Mutating an antibody Fv against a putative pterin-4-alpha-carbinolamine dehydratase

The target, a putative pterin-4-alpha-carbinolamine dehydratase from Pseudomonadaceae: MSDAQPSQVQAAAAEESRVSDEELTTLLEQIPDWNIRVRNGVKQLEKVYGFKDFKQALNFVNAVGGMAEKANHHPALLLEWGQVTVTWWSHEIKGLHPRDFQLASRTDELSK

The starting antibody Fv, with heavy-chain and light-chain variable domains: VH: EVQLVESGGGLVQPGGSLRLSCAASGFTSGTKYFHWVRQAPGKGLEWVASIFQDPPYTYYADSVKGRFTISADTSKNTAYLQMNSLRAEDTAVYYCARYGPKPSQGRAFHYWGQGTLVTVSS VL: DIQMTQSPSSLSASVGDRVTITCRASQSIANALAWYQQKPGKAPKLLIYSADKLQSGVPSRFSGSRSGTDFTLTISSLQPEDFATYYCQQYLIYPYTFGQGTKVEIK

A model of the two together, with the target as the first chain:
């Protein structure tokens, strides 16, 4: 007697949780400066932000990190001198969820 | 009226360089996005490069990575395509293209320039 | 990369014919698909965006539809000015990619 593998159950739930094709482009209209890239078969939202110097970029990284921790949902952040690349996706579903778009929009708000 | 005007095309030998320009006019706000699309004689369309501004962030087709550089000067509403190490297969009409002004219009190319011909030949 | 497979590569038709051109994406692109018309010596002209939305100034005989990753451009009654090459393009994921084109010729 054997149970279904946890990864098989998670994969089925993940597919059902992903943004539908119908929703995807509508949600992108709300965040027009964000682009979708695919990394290892996973769709991700990406935007690059510019800053005067490293200190301002670091402050932005910390603000986004704080927001992410509060939301219990975390992006990739690449900090460079005067530049931050922010990448949102949902690890557990290996794709995009509506909250990724909401957090992308909130990331834009923090850059102002 | 929105316009895109390409310039800088011409005849160049293999291994040579050219710089293309795309001047944009008639847009109500600063020009943030520029795209280059090329078409070899008798062939289909191929996306080449895109640039997003403030800061510059770029995407390139694999066929041109490391050889072509897209840039823009937002104060002049002009984009550039620096083409180095040119090959015969780079021979094409090069078009500048842009999205429509509203997000609801999608990211399709609503605006196209007339194109500028680049010929790479001995 | 997302491959866009367009068919047929060419077709011959008469004025008044209903013409259908198809485009298949190698993976999901949602509705992020455009159709362009191109006449010799001219830049492409946008006809359809978001798979089924008609661009301003484009005649209503043109329409687009989507079923999953299959997309269709239809010209309900072909006119003399419609003899051209047609391209589909996905604009969801970089690199943006075009179909190979469909040439519509006079029979």
């Amino acid at each position: 007697m054997s149970d279904a593998q946890p990864s098989q159950v998670q994969a089925a739930a993940a597919e059902e949780s992903r943004v539908s094709d119908e929703e995807l482009t509508t949600l992108l209209e709300q965040i027009p400066d964000w682009n979708i890239r695919v990394r290892n078969g996973v769709k991700q939202l990406e935007k690059v932000y510019g800053f005067k110097d490293f200190k301002q970029a670091l402050n932005f990284v910390n603000a986004v990190g704080g927001m992410a921790e509060k939301a219990n949902h975390h992006p990739a952040l690449l900090l460079e001198w005067g530049q931050v690349t922010v990448t949102w996706w949902s690890h557990e579903i290996k794709g995009l969820h509506p909250r990724d778009f909401q957090l992308a929009s909130r990331t834009d708000e923090l850059s102002k | 009226e929105v316009q895109l005007v390409e310039s800088g095309g011409g005849l160049v030998q293999p291994g040579g360089s050219l710089r293309l320009s795309c001047a944009a006019s008639g847009f109500t706000s600063g020009t943030k996005y520029f795209h280059w699309v090329r078409q070899a004689p008798g062939k289909g369309l191929e996306w080449v490069a895109s640039i997003f501004q403030d800061p510059p962030y770029t995407y390139y087709a694999d066929s041109v990575k490391g050889r072509f550089t897209i840039s823009a000067d937002t104060s002049k509403n002009t984009a550039y395509l620096q083409m180095n190490s040119l090959r015969a297969e780079d021979t094409a009409v090069y078009y500048c293209a842009r999205y429509g002004p509203k997000p609801s219009q999608g990211r399709a190319f609503h605006y196209w320039g007339q194109g500028t011909l680049v010929t790479v030949s001995s | 990369d997302i491959q866009m497979t367009q068919s047929p590569s060419s077709l011959s038709a008469s004025v008044g014919d209903r013409v259908t051109i198809t485009c298949r994406a190698s993976q999901s692109i949602a509705n992020a698909l455009a159709w362009y018309q191109q006449k010799p010596g001219k830049a492409p002209k946008l006809l359809i965006y978001s798979a089924d939305k008609l661009q301003s100034g484009v005649p209503s005989r043109f329409s687009g539809s989507r079923s999953g990753t299959d997309f269709t451009l239809t010209i309900s009654s072909l006119q003399p000015e419609d003899f051209a090459t047609y391209y589909c393009q996905q604009y969801l994921i970089y690199p943006y990619t075009f179909g190979q084109g469909t040439k519509v010729e006079i029979k």

The site on the target comprised a helical face (Asp21, Glu22, Leu24, Thr25, Leu28, Glu29), a loop (Pro32, Asp33, Trp34) and neighbouring strands (Asn35, Ile36, Val38, Lys43, Val48, Tyr49, Gly50). At the start, the light chain covered much of the helix along with Ile36 and Val38, while the heavy chain lay mainly over the loop and strands. Numbering is sequential along each chain and follows no antibody scheme. Every structure here was modelled and every verdict on binding came from a prediction, with nothing measured.

The first trial made light-chain Ala30Lys in CDR-L1, where the alanine rested against target Asp21 and Leu24. Predicted affinity fell sharply, and the starting design remained the current lead. The variant could not be placed on the target with confidence. A lysine beside an aspartate looks attractive, but the long side chain may have lacked room where a methyl group had fitted.

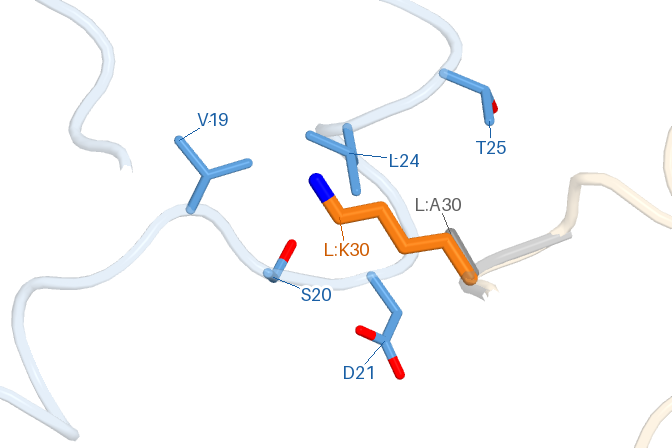
Light-chain Ala30Lys laid onto the earlier pose near target Asp21, Leu24 and Thr25, with the old side chain gray, the new one orange and target residues blue. The close-ups each come from a single predicted structure, whose polar contacts are dashed; the text goes by what most predictions agree on, which may be fewer bonds.

Next came light-chain Leu92Tyr in CDR-L3. The leucine lay against target Leu24 and Ile36, a hydrophobic patch between helix and strand. Predicted binding was greatly reduced, so the mutation was dropped. No reliable bound arrangement emerged, and one inference is that the patch accommodated leucine more easily than a longer, rigid ring with a polar tip.

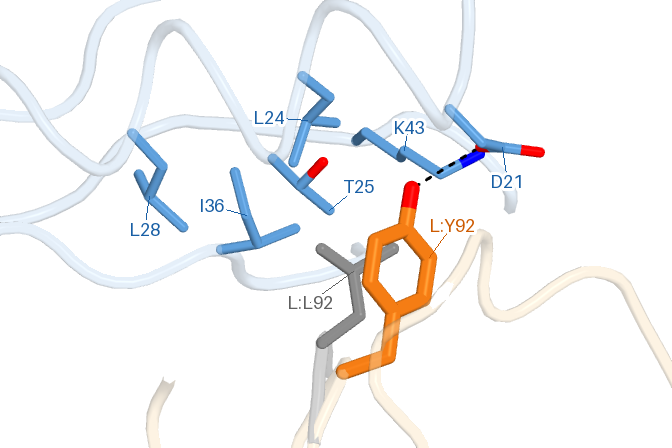
Light-chain Leu92Tyr with target Leu24, Leu28 and Ile36.

The third trial tested heavy-chain Tyr57Arg in CDR-H2, replacing a tyrosine that hydrogen-bonded to target Glu46 and touched Val48. The mutation was predicted to diminish binding severely and was not kept. Although arginine could in principle pair with the glutamate, the modelled complex was too uncertain to read. A charged group was possibly a poor neighbour for the nonpolar valine.

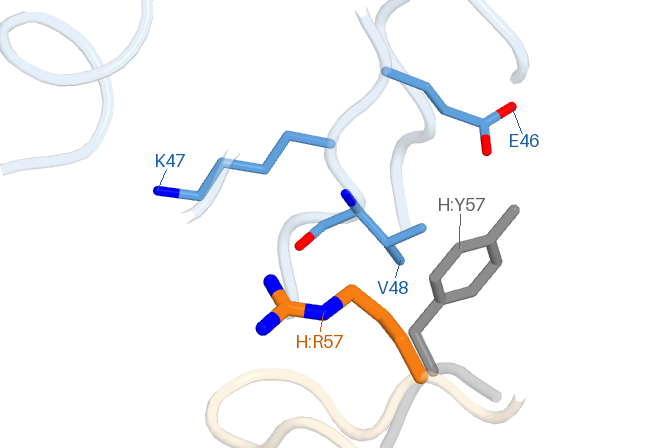
Heavy-chain Tyr57Arg superimposed on the earlier pose, beside target Glu46, Lys47 and Val48.

Light-chain Asn31Tyr altered a CDR-L1 residue that sat against target Thr25 and hydrogen-bonded to it. Predicted affinity rose, and this variant became the current lead. The tyrosine lay across target Asp21 and Glu22 and formed a hydrogen bond with Glu22. Its reach probably let it cover the acidic end of the helix while still offering a polar partner. The gain came even though heavy-chain Phe52 and light-chain Tyr94 both lost their packing against target Asn35.

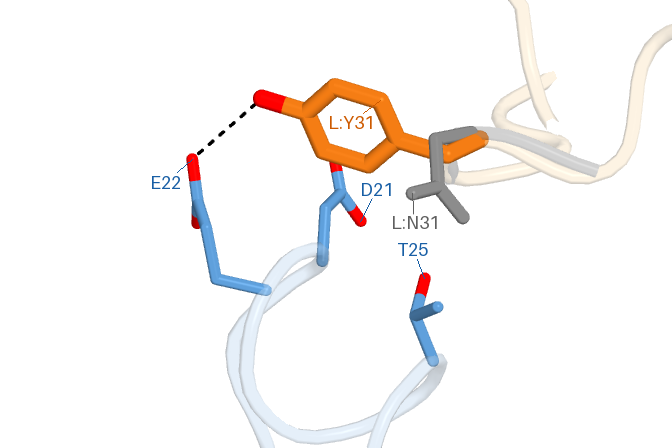
Light-chain Asn31Tyr with target Asp21, Glu22 and Thr25.

On that background, the fifth trial introduced light-chain Ala30Tyr, at an alanine that now touched only target Asp21. There was a large decrease in predicted affinity, and alanine stayed. The variant had no trustworthy placement on the target. Since lysine and tyrosine differ in chemistry but both far exceed alanine in size, crowding was the simplest shared explanation.

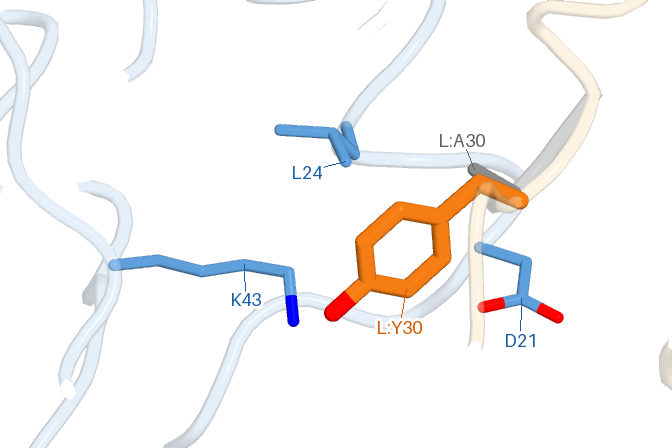
Light-chain Ala30Tyr near target Asp21, Leu24 and Lys43.

Heavy-chain Arg107His changed CDR-H3, where the arginine hydrogen-bonded to the backbone of target Pro32 and Trp34 and also to Asn35. Predicted binding was reduced, leaving the current lead in place. Histidine kept the bond to the Pro32 backbone but lost those to Trp34 and Asn35. It was probably too short, and too limited in hydrogen-bond donors, to span the loop as arginine's guanidinium group had.

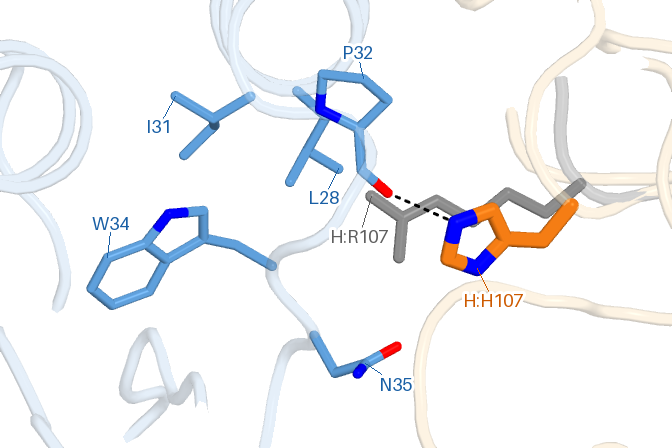
Heavy-chain Arg107His with target Pro32, Trp34 and Asn35.

The seventh trial made heavy-chain Tyr57Val. In the current lead this tyrosine still leaned on target Val48 but no longer bonded to Glu46. Predicted binding improved, and the mutation was carried forward with light-chain Asn31Tyr. Valine preserved the Val48 contact, while nearby heavy-chain Tyr59 stopped packing against target Asn35. Read alongside the arginine result, this suggested that the position mainly needed nonpolar contact, which a compact side chain could supply.

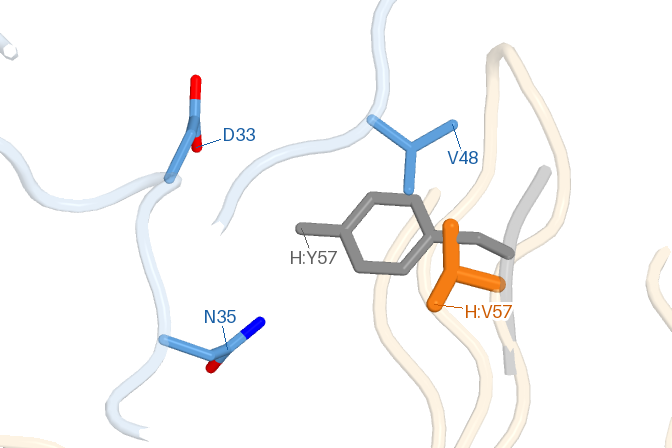
Heavy-chain Tyr57Val with target Asp33, Asn35 and Val48.

Light-chain Lys53Arg exchanged one positive residue for another in CDR-L2, at a position with no persistent target contact. Predicted affinity decreased, so lysine was retained. The arginine made no lasting contact either, and the contacts did not explain the loss.

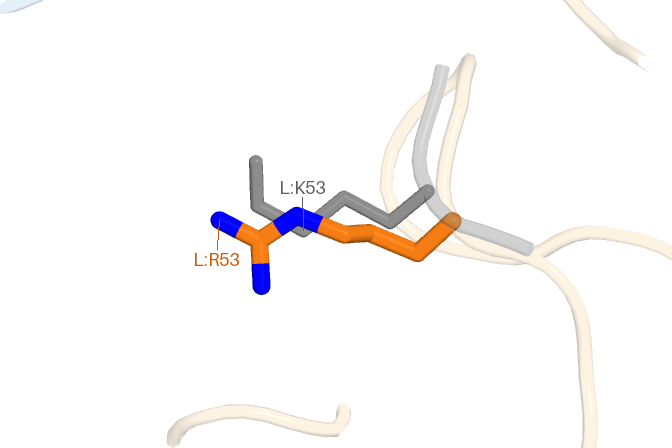
Light-chain Lys53Arg, with no target residue near enough to be drawn.

The ninth trial was heavy-chain Arg107Tyr, again replacing the arginine bonded to target Asn35 and the backbone of Pro32 and Trp34. A steep fall in predicted affinity ruled it out. No dependable complex was obtained. As with histidine, an aromatic ring presumably could not reproduce arginine's spread of donors, and tyrosine's greater bulk may have added to the cost.

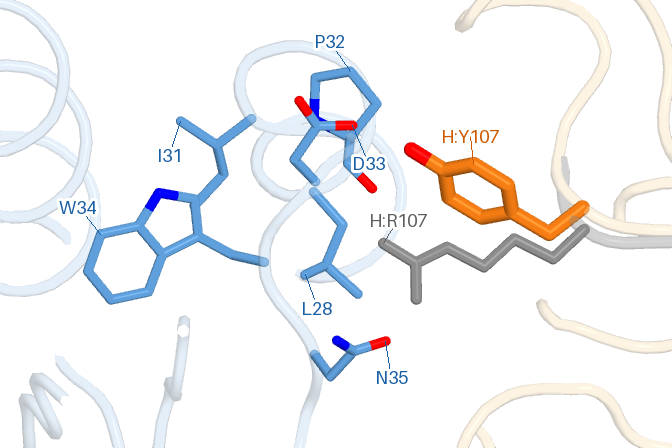
Heavy-chain Arg107Tyr beside target Pro32, Asp33, Trp34 and Asn35.

Heavy-chain Tyr33Arg followed, at a CDR-H1 tyrosine that hydrogen-bonded to target Asp33. Predicted binding was essentially unchanged, and the current lead kept its tyrosine. The arginine formed a salt bridge with Asp33 and a hydrogen bond to the backbone of target Pro32. These interactions may only have repaid the cost of stripping water from a charged, flexible side chain and holding it still.

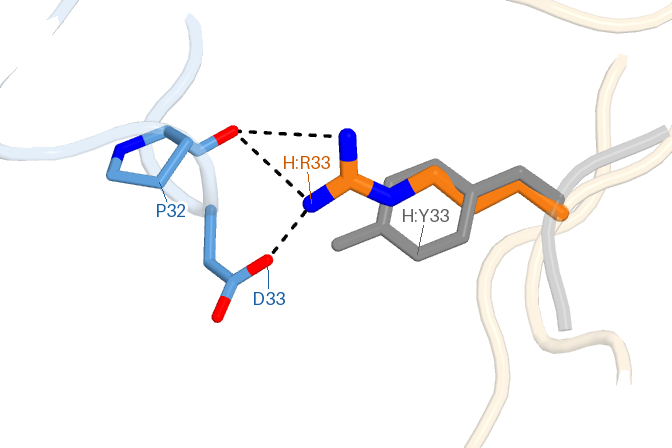
Heavy-chain Tyr33Arg with target Pro32 and Asp33.

The eleventh trial made light-chain Ile93Leu in CDR-L3, where isoleucine nestled against target Ile36 and Val38. This was predicted to boost binding, and it joined the two earlier mutations in the current lead. Leucine touched the same target residues, while neighbouring light-chain Leu92 lost its contact with Ile36. Moving the side chain's branch point outward may have given a better fit against the strand, though the contacts alone did not account for the gain.

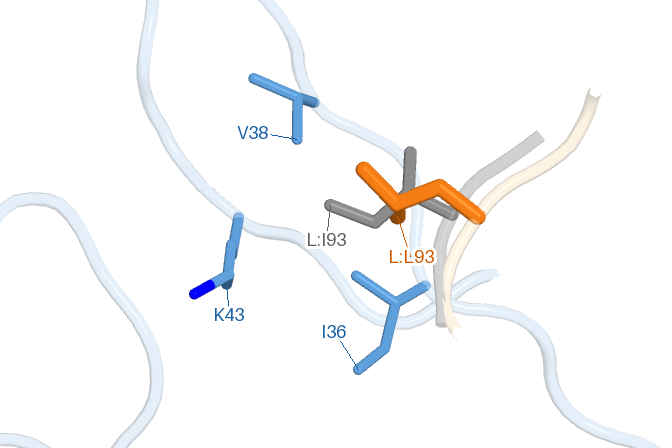
Light-chain Ile93Leu with target Ile36, Val38 and Lys43.

Light-chain Asp52Ser removed a negative charge from a CDR-L2 position that had no stable contact with the target. Predicted affinity stayed about level, and the mutation was not adopted. Serine did not engage the target either, which was consistent with a position contributing little to the interface.

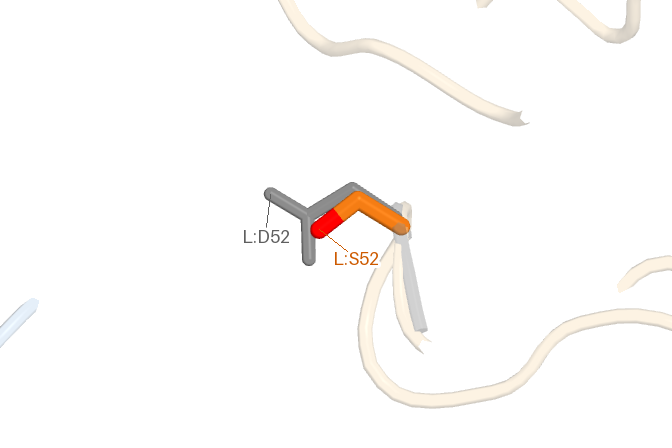
Light-chain Asp52Ser, with no target residue within drawing distance.

The thirteenth trial tested light-chain Tyr31Ile, replacing the tyrosine that covered target Asp21 and Glu22 and hydrogen-bonded to the latter. Predicted binding was much reduced, and tyrosine was kept. Isoleucine touched target Thr25 instead. Light-chain Arg66, in the framework, gained a salt bridge with target Glu22 but ceased to pack against Asp21. Both asparagine and tyrosine had hydrogen-bonded to the helix, so a purely nonpolar side chain probably suited this polar surface poorly.

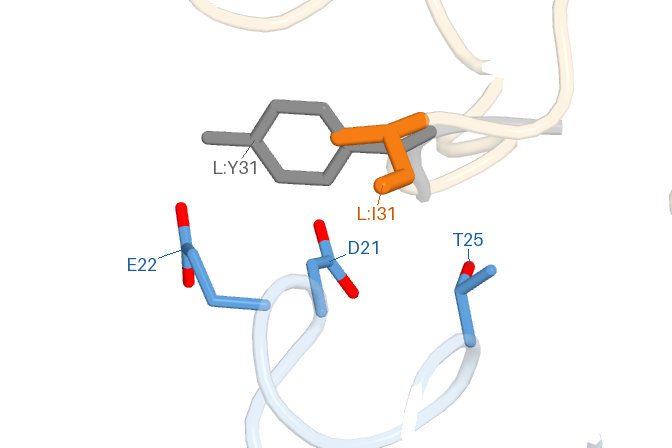
Light-chain Tyr31Ile with target Asp21, Glu22 and Thr25.

Light-chain Ala30Lys was then tried in the current lead, where the alanine contacted target Asp21. Predicted affinity fell heavily, as it had in the starting design, and the mutation was discarded. Again the binding geometry was left uncertain. The intervening changes had apparently made no room for a long side chain here.

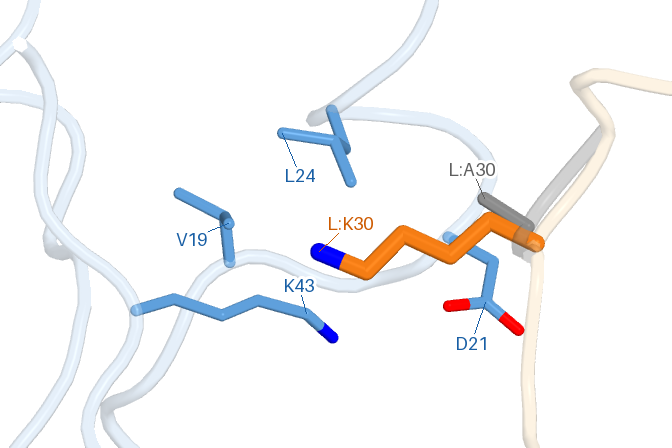
Light-chain Ala30Lys overlaid on the preceding lead's pose, near target Asp21, Leu24 and Lys43.

The best design overall carried heavy-chain Tyr57Val and light-chain Asn31Tyr/Ile93Leu. Its predicted binding was greatly improved over the start, and its interface was modelled with confidence.

Its sequence: VH: EVQLVESGGGLVQPGGSLRLSCAASGFTSGTKYFHWVRQAPGKGLEWVASIFQDPPVTYYADSVKGRFTISADTSKNTAYLQMNSLRAEDTAVYYCARYGPKPSQGRAFHYWGQGTLVTVSS VL: DIQMTQSPSSLSASVGDRVTITCRASQSIAYALAWYQQKPGKAPKLLIYSADKLQSGVPSRFSGSRSGTDFTLTISSLQPEDFATYYCQQYLLYPYTFGQGTKVEIK

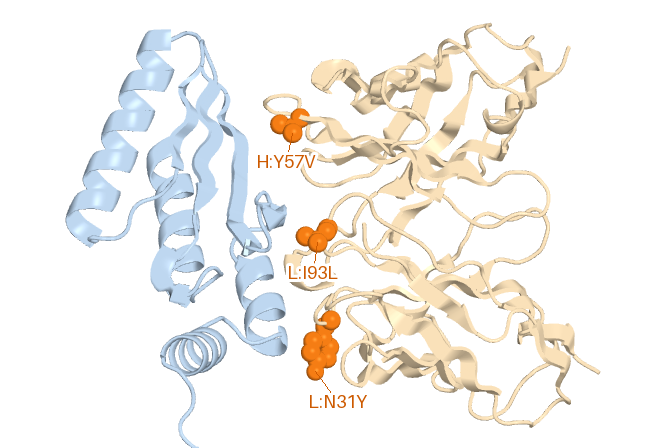
The whole final complex, with the target pale blue, the binder pale orange and the side chains that differ from the start as orange spheres.

Taken together, the predictions favored a binder that met the target's acidic helix with polar groups and its strands with modest aliphatic ones. At the helix, they favored a small residue at light-chain position 30 and a tyrosine at light-chain position 31 able to bond to target Glu22, with light-chain Arg66 pairing with target Asp21. On the strands, they favored leucine at light-chain position 93 against target Ile36 and Val38, and valine at heavy-chain position 57 against target Val48. At the loop, heavy-chain Arg107 was preferred to both replacements, probably for its hydrogen bonds to the target backbone and Asn35.

Other final contacts were never tested by mutation: heavy-chain Lys32 and Phe52 met target Asp33, heavy-chain Pro55 covered target Val48 through Gly50, heavy-chain Tyr59 bonded to target Asn35, and heavy-chain Pro103 lay on target Glu29 and Pro32. Arginine offered no predicted advantage over tyrosine at heavy-chain position 33. The changes the predictions most strongly disfavored were large side chains at light-chain position 30, isoleucine at light-chain position 31, tyrosine at light-chain position 92 or heavy-chain position 107, and arginine at heavy-chain position 57. Acidic as the site was, they rewarded local fit and well-placed hydrogen bonds over added positive charge.